An aspartate in the middle of an acidic run of residues marks this site on a Nudix hydrolase domain-containing protein from Acinetobacter. The binder was an antibody Fv, numbered sequentially along each chain. All structures and binding effects were computed, not measured.

Target sequence: MSKQFQRDFGVYCCPHIFHKEKPVLVVVRDEDCDWQFLCGNDTDDECHYVGVGHLLDRDTSLEALVNLEKNTGAERDDIEQVWKYFDLA

Starting Fv: VH: QVQLVQSGAEVKKPGSSVKVSCKASGGAFRLSVFSWVRQAPGQGLEYLGWIKVLYGSTKYNEKFKGRVTITADKSTSTAYMELSSLRSEDTAVYYCARSNQLLGNDARLKYWGQGTMVTVSS VL: DVVMTQSPLSLPVTLGQPASISCRSSQSLLDKYGVTLLYWFQQRPGQSPRRLIYKASNLDSGVPDRFSGSGSGTDFTLKISRVEAEDVGVYYCMQSVQLEPTFGQGTKLEIK

In silico complex, binder last:
């Protein structure tokens, strides 16, 4: 059973994450099986769709989330905290 | 399971306003996008706008610009749509719909409420 | 605005026979990331719409596998391999490639 993100696998990330301003603090695998990587802060800017490898290069702790099921998410208060899992639906 | 329960039917006079509620249960309300769609009697579906709960940002169909306001209350897990300056052509069933895609194009309309009939007559 | 045009608008079908509904958009529904933002909904009489298909061809959970979606660019099709009595209703396509989504006019499926 392979449980690794493929580097070119497309995911959504908020602009704060794309521009390297904020860390990933919320990750969801939504009802349409898309992955969203969020900092949790407000923004007026559009999201970005990137290969997940770009996010993993900056934060290897994200690999722990490869097993997220559809309609689940994980959040943490800062990069030093463990992930707390939750249901989206 | 996600459930969306809307407020009851309303009869309104032209020129007044209506505010329809959409109470959500299940899931993570703060990570939701709520959309509003209406359907005039015997007609098709018409999109009104959305709110991204986490950010508070909204987008409205330009046809309704200035007349529609969409809000969300995290403390009650309830989304609202208010339509002002009502006209007879606003008579329709108003639906809320929910999804959990904050990023990307957002009108995916996965979960639907039961609909709220709004009748505008003098 | 992206205009969504469905055909036929009325579709009488014999039980057990296939049905096919066409949806054409005035613009490509492929977003800048290569994702096709076309959705199909079913509205049974007296009920709220129910999403059947997301991103042109992906079947929602709980939707019978006799439903399928296909197409790309501007031309899309919803197919029902064998129509059952519960399939009666109005079917809508919807685009979400623009910030303002739009629906087709609807196709009323009836058993003849």

That aspartate, target D32, lay among D30, E31 and D34. Elsewhere the target offered a largely nonpolar patch around C14 and L38, and a tail bearing F86, L88 and A89. Each candidate was compared with the parent sequence, the best design up to that point.

Heavy-chain R108L replaced a CDR-H3 arginine that formed salt bridges with target D30, D32 and D34. The modelled interface deteriorated sharply. No reliable pose emerged, probably because leucine cannot offset the clustered negative charges.

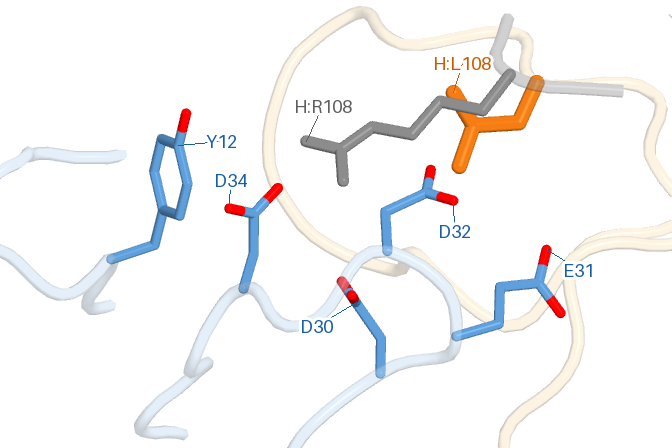
Heavy-chain R108L by target D30, D32 and D34, with the old side chain gray, the new one orange and target residues blue. Only one of the repeated predictions is pictured each time, with dashes for its possible hydrogen bonds; the description keeps to bonds found in a majority of the models.

Heavy-chain N100D altered a residue that hydrogen-bonded to target E31, Q36 and L88 and rested against L88. This was a poorer predicted binder. The aspartate kept the Q36 bond but sat near E31, suggesting charge repulsion.

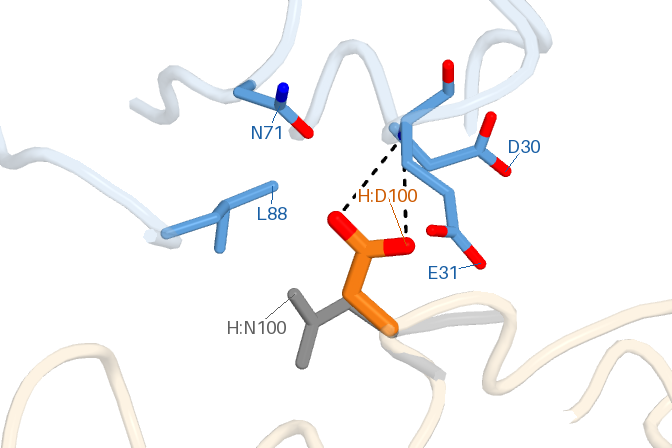
Heavy-chain N100D near target E31 and L88.

Heavy-chain R98Y/S99Y changed residues that only grazed target L88 and E31, respectively. The pair was predicted to be severely damaging. No dependable pose remained to explain why, though the bulky rings may have distorted the base of CDR-H3.

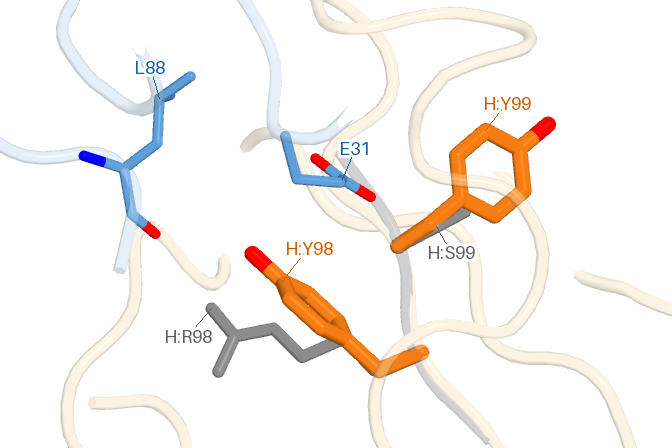
Heavy-chain R98Y/S99Y, overlaid on the parent pose, by target E31 and L88.

Heavy-chain L102H/L103Q replaced leucines whose backbones bonded to target Q36; L103 also nestled against target Y12, C13, C14, L38 and C47. The modelled interface deteriorated. Histidine found a hydrogen bond to target D34, but glutamine retained only C47, so lost nonpolar packing was a plausible cost.

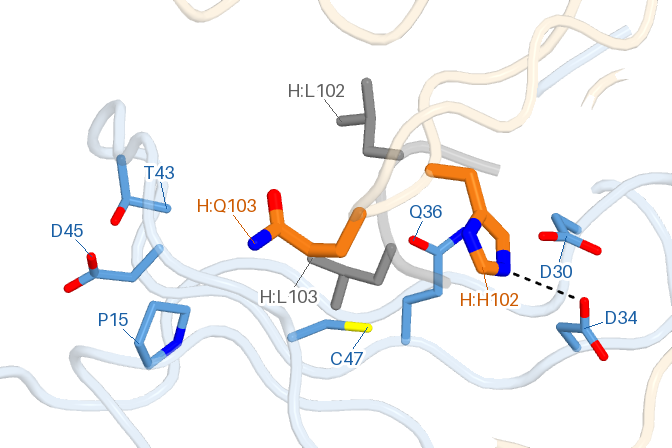
Heavy-chain L102H/L103Q among target D34, Q36 and C47.

Light-chain Y54F removed the hydroxyl from a framework ring lying against target D32. The swap was predicted to be tolerated, without gain, and was not kept. Phenylalanine made the same contact, suggesting that the hydroxyl contributed little.

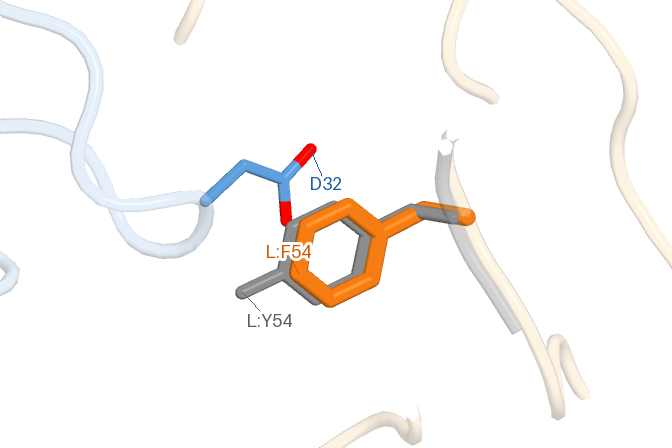
Light-chain Y54F beside target D32.

Heavy-chain R108Y put an aromatic ring in place of the arginine bridging target D30, D32 and D34. The result was a far poorer predicted binder, with no trustworthy pose. Together with the leucine swap, this implied that neither bulk nor a hydroxyl could substitute for positive charge.

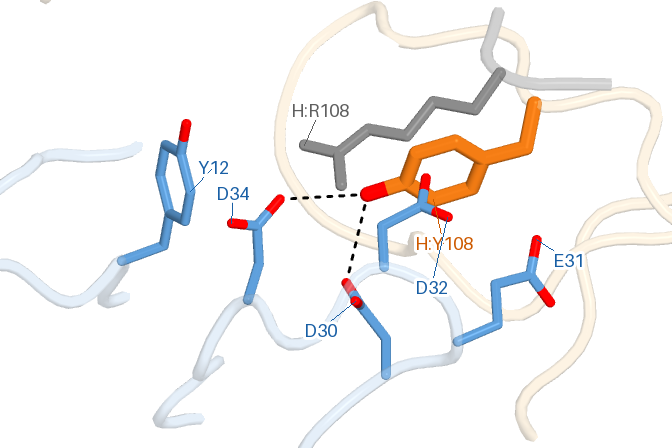
Heavy-chain R108Y by target D30, D32 and D34.

Heavy-chain L103Y enlarged the leucine seated in the target's C14 and L38 patch. It was predicted to be damaging. Tyrosine kept those contacts and the backbone bond to Q36, but lost packing against Y12, C13, Q36 and C47. A flat ring apparently fitted less well than a branched chain.

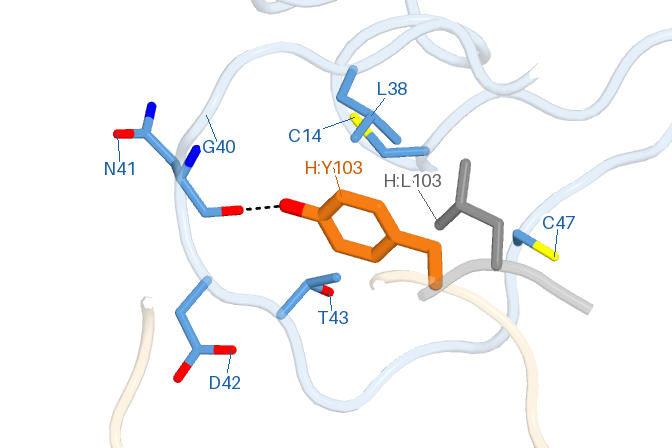
Heavy-chain L103Y near target C14, L38 and C47.

Heavy-chain Y55N/S99Y changed a CDR-H2 tyrosine covering target N41, D42 and T43, plus the serine skimming target E31. The modelled interface deteriorated. Asparagine nevertheless hydrogen-bonded to D42 and T43, and the new tyrosine to target D30 and D32. Such bonds compete with water and may not have repaid the lost ring packing.

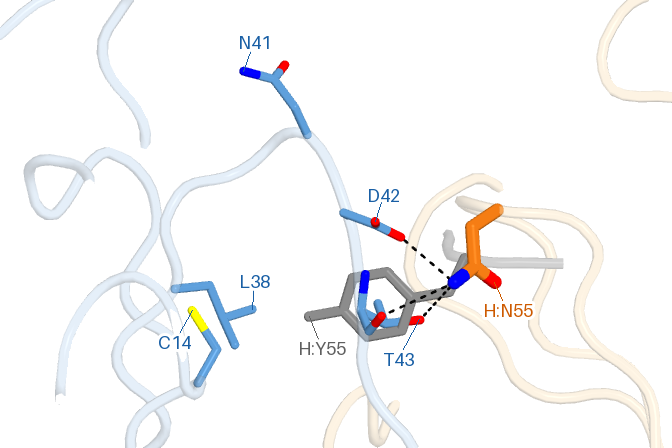
Heavy-chain Y55N beside target N41, D42 and T43.

Heavy-chain L103N/Y111F altered the leucine in the nonpolar patch and a tyrosine touching target A89. This candidate was a much poorer predicted binder and could not be placed reliably. The earlier swaps at position 103 made the short, polar asparagine the likelier cause, though it was not tested alone.

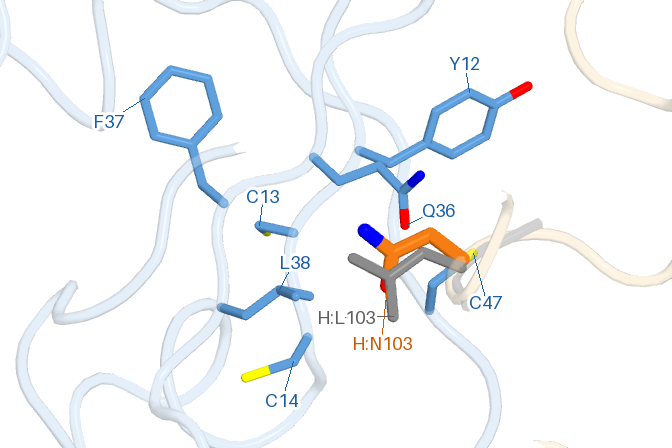
Heavy-chain L103N among target Y12, C14, L38 and C47.

Heavy-chain L102K came with light-chain S61L; the original residues bonded to target Q36 and brushed target K70, respectively. The combination was predicted to be damaging. The new leucine found no lasting partner, while lysine paired with target D34 and heavy-chain R108 lost that bridge. The added charge may simply have displaced an existing interaction.

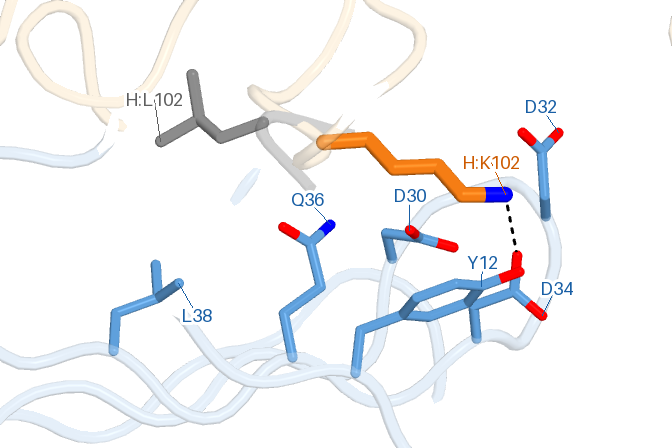
Heavy-chain L102K near target D34 and Q36.

Heavy-chain K110A and light-chain Y33F changed a lysine against target E31 and a CDR-L1 tyrosine against target Y12 and Y49. The modelled interface improved, and both swaps entered the parent sequence. Alanine still touched E31, while phenylalanine added target C47 and H48. Broader packing may have outweighed the loss of heavy-chain R108's bridge to target D30, but neither swap was isolated.

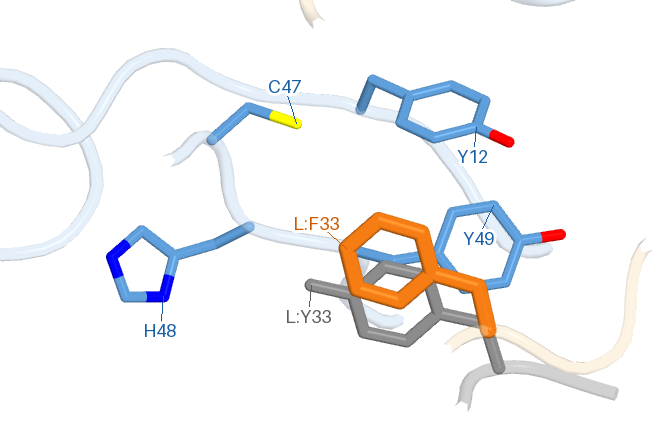
Light-chain Y33F among target Y12, C47, H48 and Y49.

Heavy-chain L31G/Q101S shortened a CDR-H1 leucine lying on target F86 and L88 and a glutamine hydrogen-bonded to target Q36. The modelled interface deteriorated greatly, leaving no credible pose. Lost cover over the tail and looser loops could both have contributed.

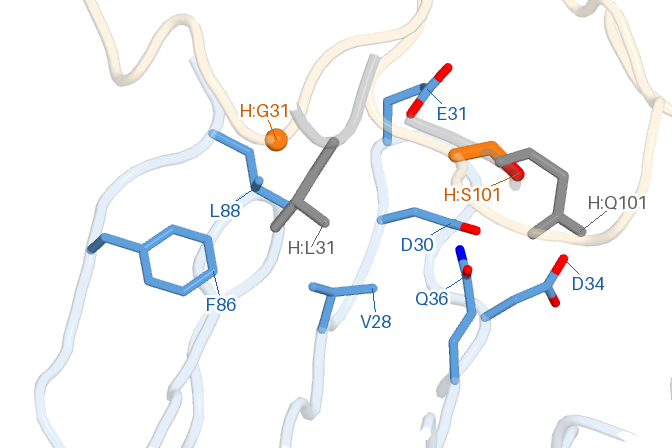
Heavy-chain L31G/Q101S near target Q36, F86 and L88.

Heavy-chain N100F replaced the asparagine that touched target L88 and bonded through its backbone to E31 and Q36. The swap was predicted to be advantageous and was carried forward. Phenylalanine preserved those contacts and reached target A89. The nonpolar tail probably suited a ring better than either asparagine or aspartate.

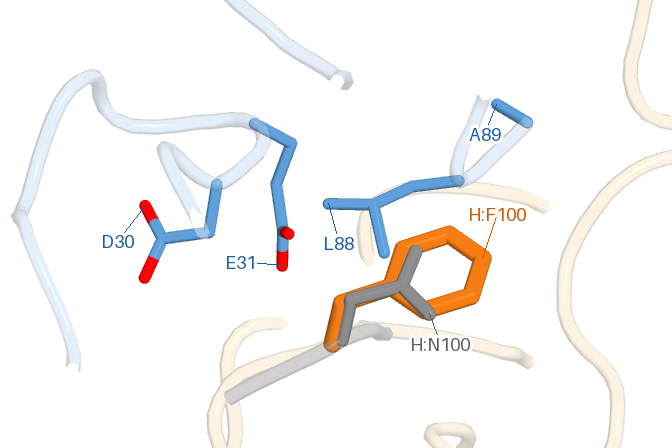
Heavy-chain N100F by target E31, L88 and A89.

Heavy-chain L54R/Q101G changed a leucine against target G40 and N41 and the glutamine, now only lightly touching target D30, E31, D34 and Q36. A poorer predicted binder resulted. Arginine bonded to the G40 backbone but gave up N41, and heavy-chain F100 lost its backbone bond to Q36, hinting at a shift in CDR-H3.

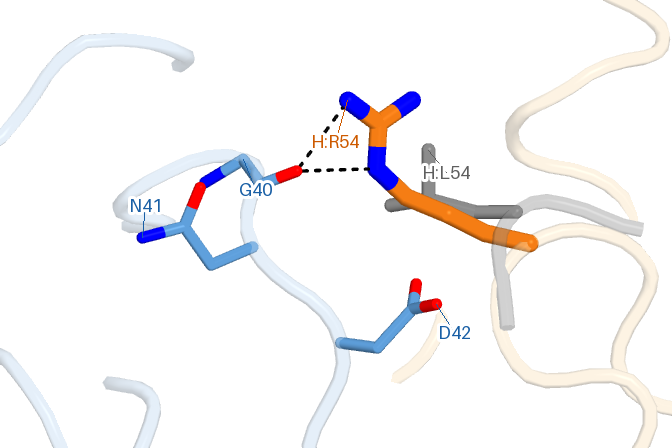
Heavy-chain L54R beside target G40, N41 and D42.

Heavy-chain A28S accompanied light-chain F33R. The alanine had touched target F86 and bonded backbone to backbone with L88, while the phenylalanine had covered target Y12, C47, H48 and Y49. This was a better predicted binder and became the parent sequence. Serine kept only the L88 bond. Arginine stayed against Y12 and Y49, hydrogen-bonded to Y12 and formed a salt bridge with target D34, while heavy-chain R108 gained one with target E31. Better charge matching may have helped, although the swaps' contributions were not separated.

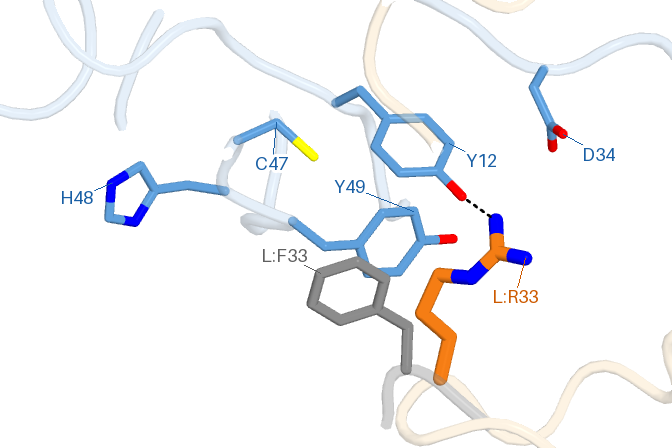
Light-chain F33R among target Y12, D34 and Y49.

Heavy-chain F100Y and light-chain R33F altered the ring on target E31, L88 and A89 and the arginine engaging target Y12, D34 and Y49. The modelled interface held about level, so the parent sequence stayed. Tyrosine added a bond to the L88 backbone, while phenylalanine traded polar contacts for target C47 and H48. The swaps may each have been neutral, or may have cancelled out.

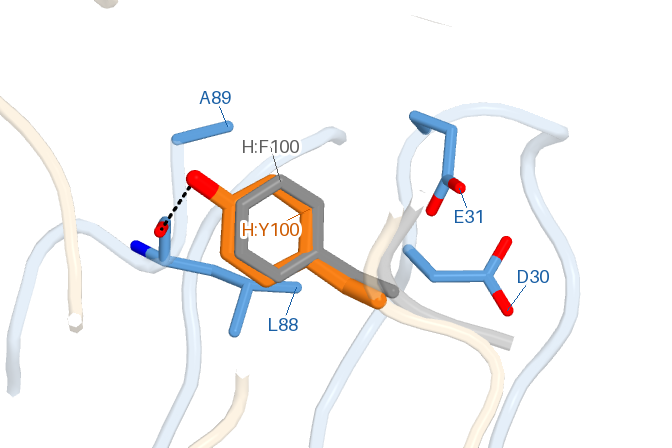
Heavy-chain F100Y by target E31, L88 and A89.

Heavy-chain G27R/L102Q replaced a glycine skirting target D87, L88 and A89 and the leucine bonded to target Q36. The pair was predicted to be damaging. Glutamine kept the backbone bond, but arginine found no stable contact, and heavy-chain S28 and L31 both lost their hold on L88. CDR-H1 may have needed glycine's flexibility to follow the tail.

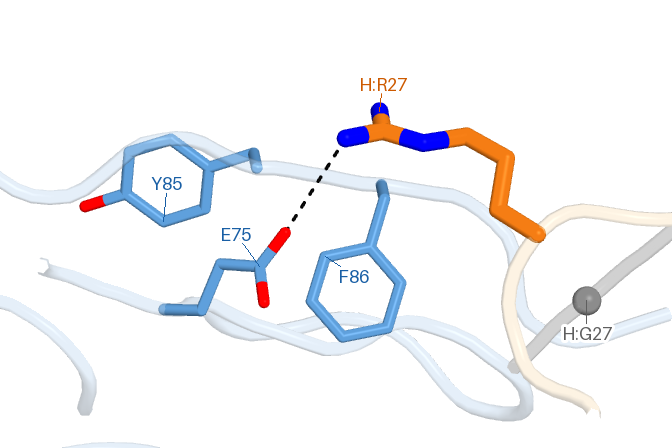
Heavy-chain G27R, with the parent overlaid on the new pose, near target E75, Y85 and F86.

Heavy-chain Q101G alone removed a side chain in glancing contact with target Y12, Q36 and the acidic run. The modelled interface deteriorated steeply. Heavy-chain F100 again lost its bond to Q36, along with its packing on target E31. Glutamine probably supported the loop's shape, consistent with both earlier candidates that shortened it. The contacts did not explain why the loss was smaller alongside L54R.

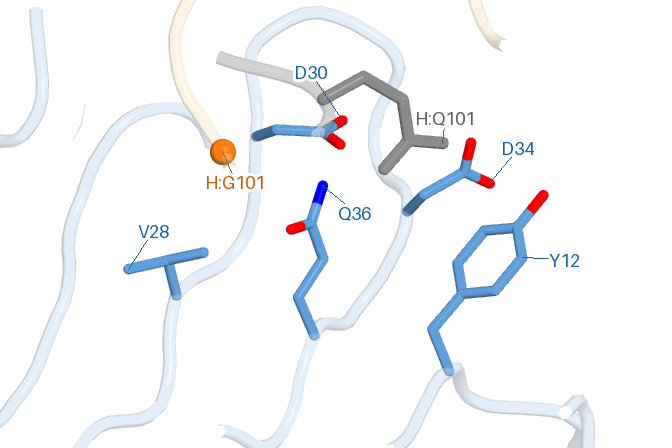
Heavy-chain Q101G near target V28, D30 and Q36.

The best design overall carried heavy-chain A28S/N100F/K110A and light-chain Y33R. It was a far better predicted binder than the start, with a confidently modelled interface.

Final Fv: VH: QVQLVQSGAEVKKPGSSVKVSCKASGGSFRLSVFSWVRQAPGQGLEYLGWIKVLYGSTKYNEKFKGRVTITADKSTSTAYMELSSLRSEDTAVYYCARSFQLLGNDARLAYWGQGTMVTVSS VL: DVVMTQSPLSLPVTLGQPASISCRSSQSLLDKRGVTLLYWFQQRPGQSPRRLIYKASNLDSGVPDRFSGSGSGTDFTLKISRVEAEDVGVYYCMQSVQLEPTFGQGTKLEIK

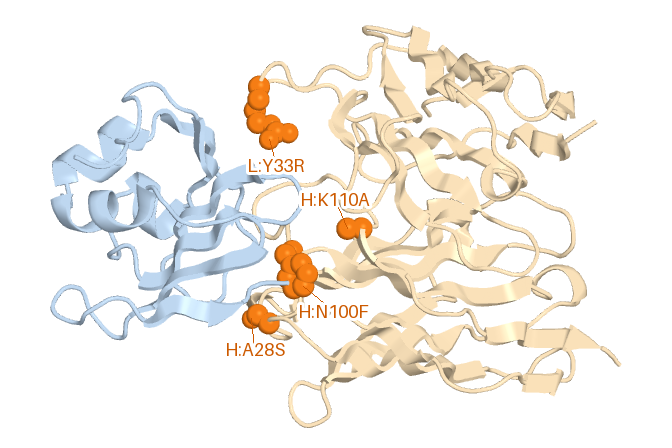
The final complex, with the target pale blue, the binder pale orange and side chains that differ from the start as orange spheres.

The predictions favored positive charge facing the target's acidic run, above all heavy-chain R108, accompanied by light-chain R51 and K55. They favored leucine at heavy-chain 103 for the C14 and L38 patch, and an aromatic ring at heavy-chain 100, joining heavy-chain L31 on the target's tail. Light-chain 33 accommodated arginine or phenylalanine, and alanine sufficed at heavy-chain 110. The best candidates also kept heavy-chain Q101 and the CDR-H3 backbone bonds to target Q36.

On the heavy chain, the predictions argued against neutral residues at 108, an acid at 100, polar or oversized side chains at 103, and glycine at 101. Extra hydrogen bonds or salt bridges were not enough on their own when the surrounding packing and backbone contacts suffered.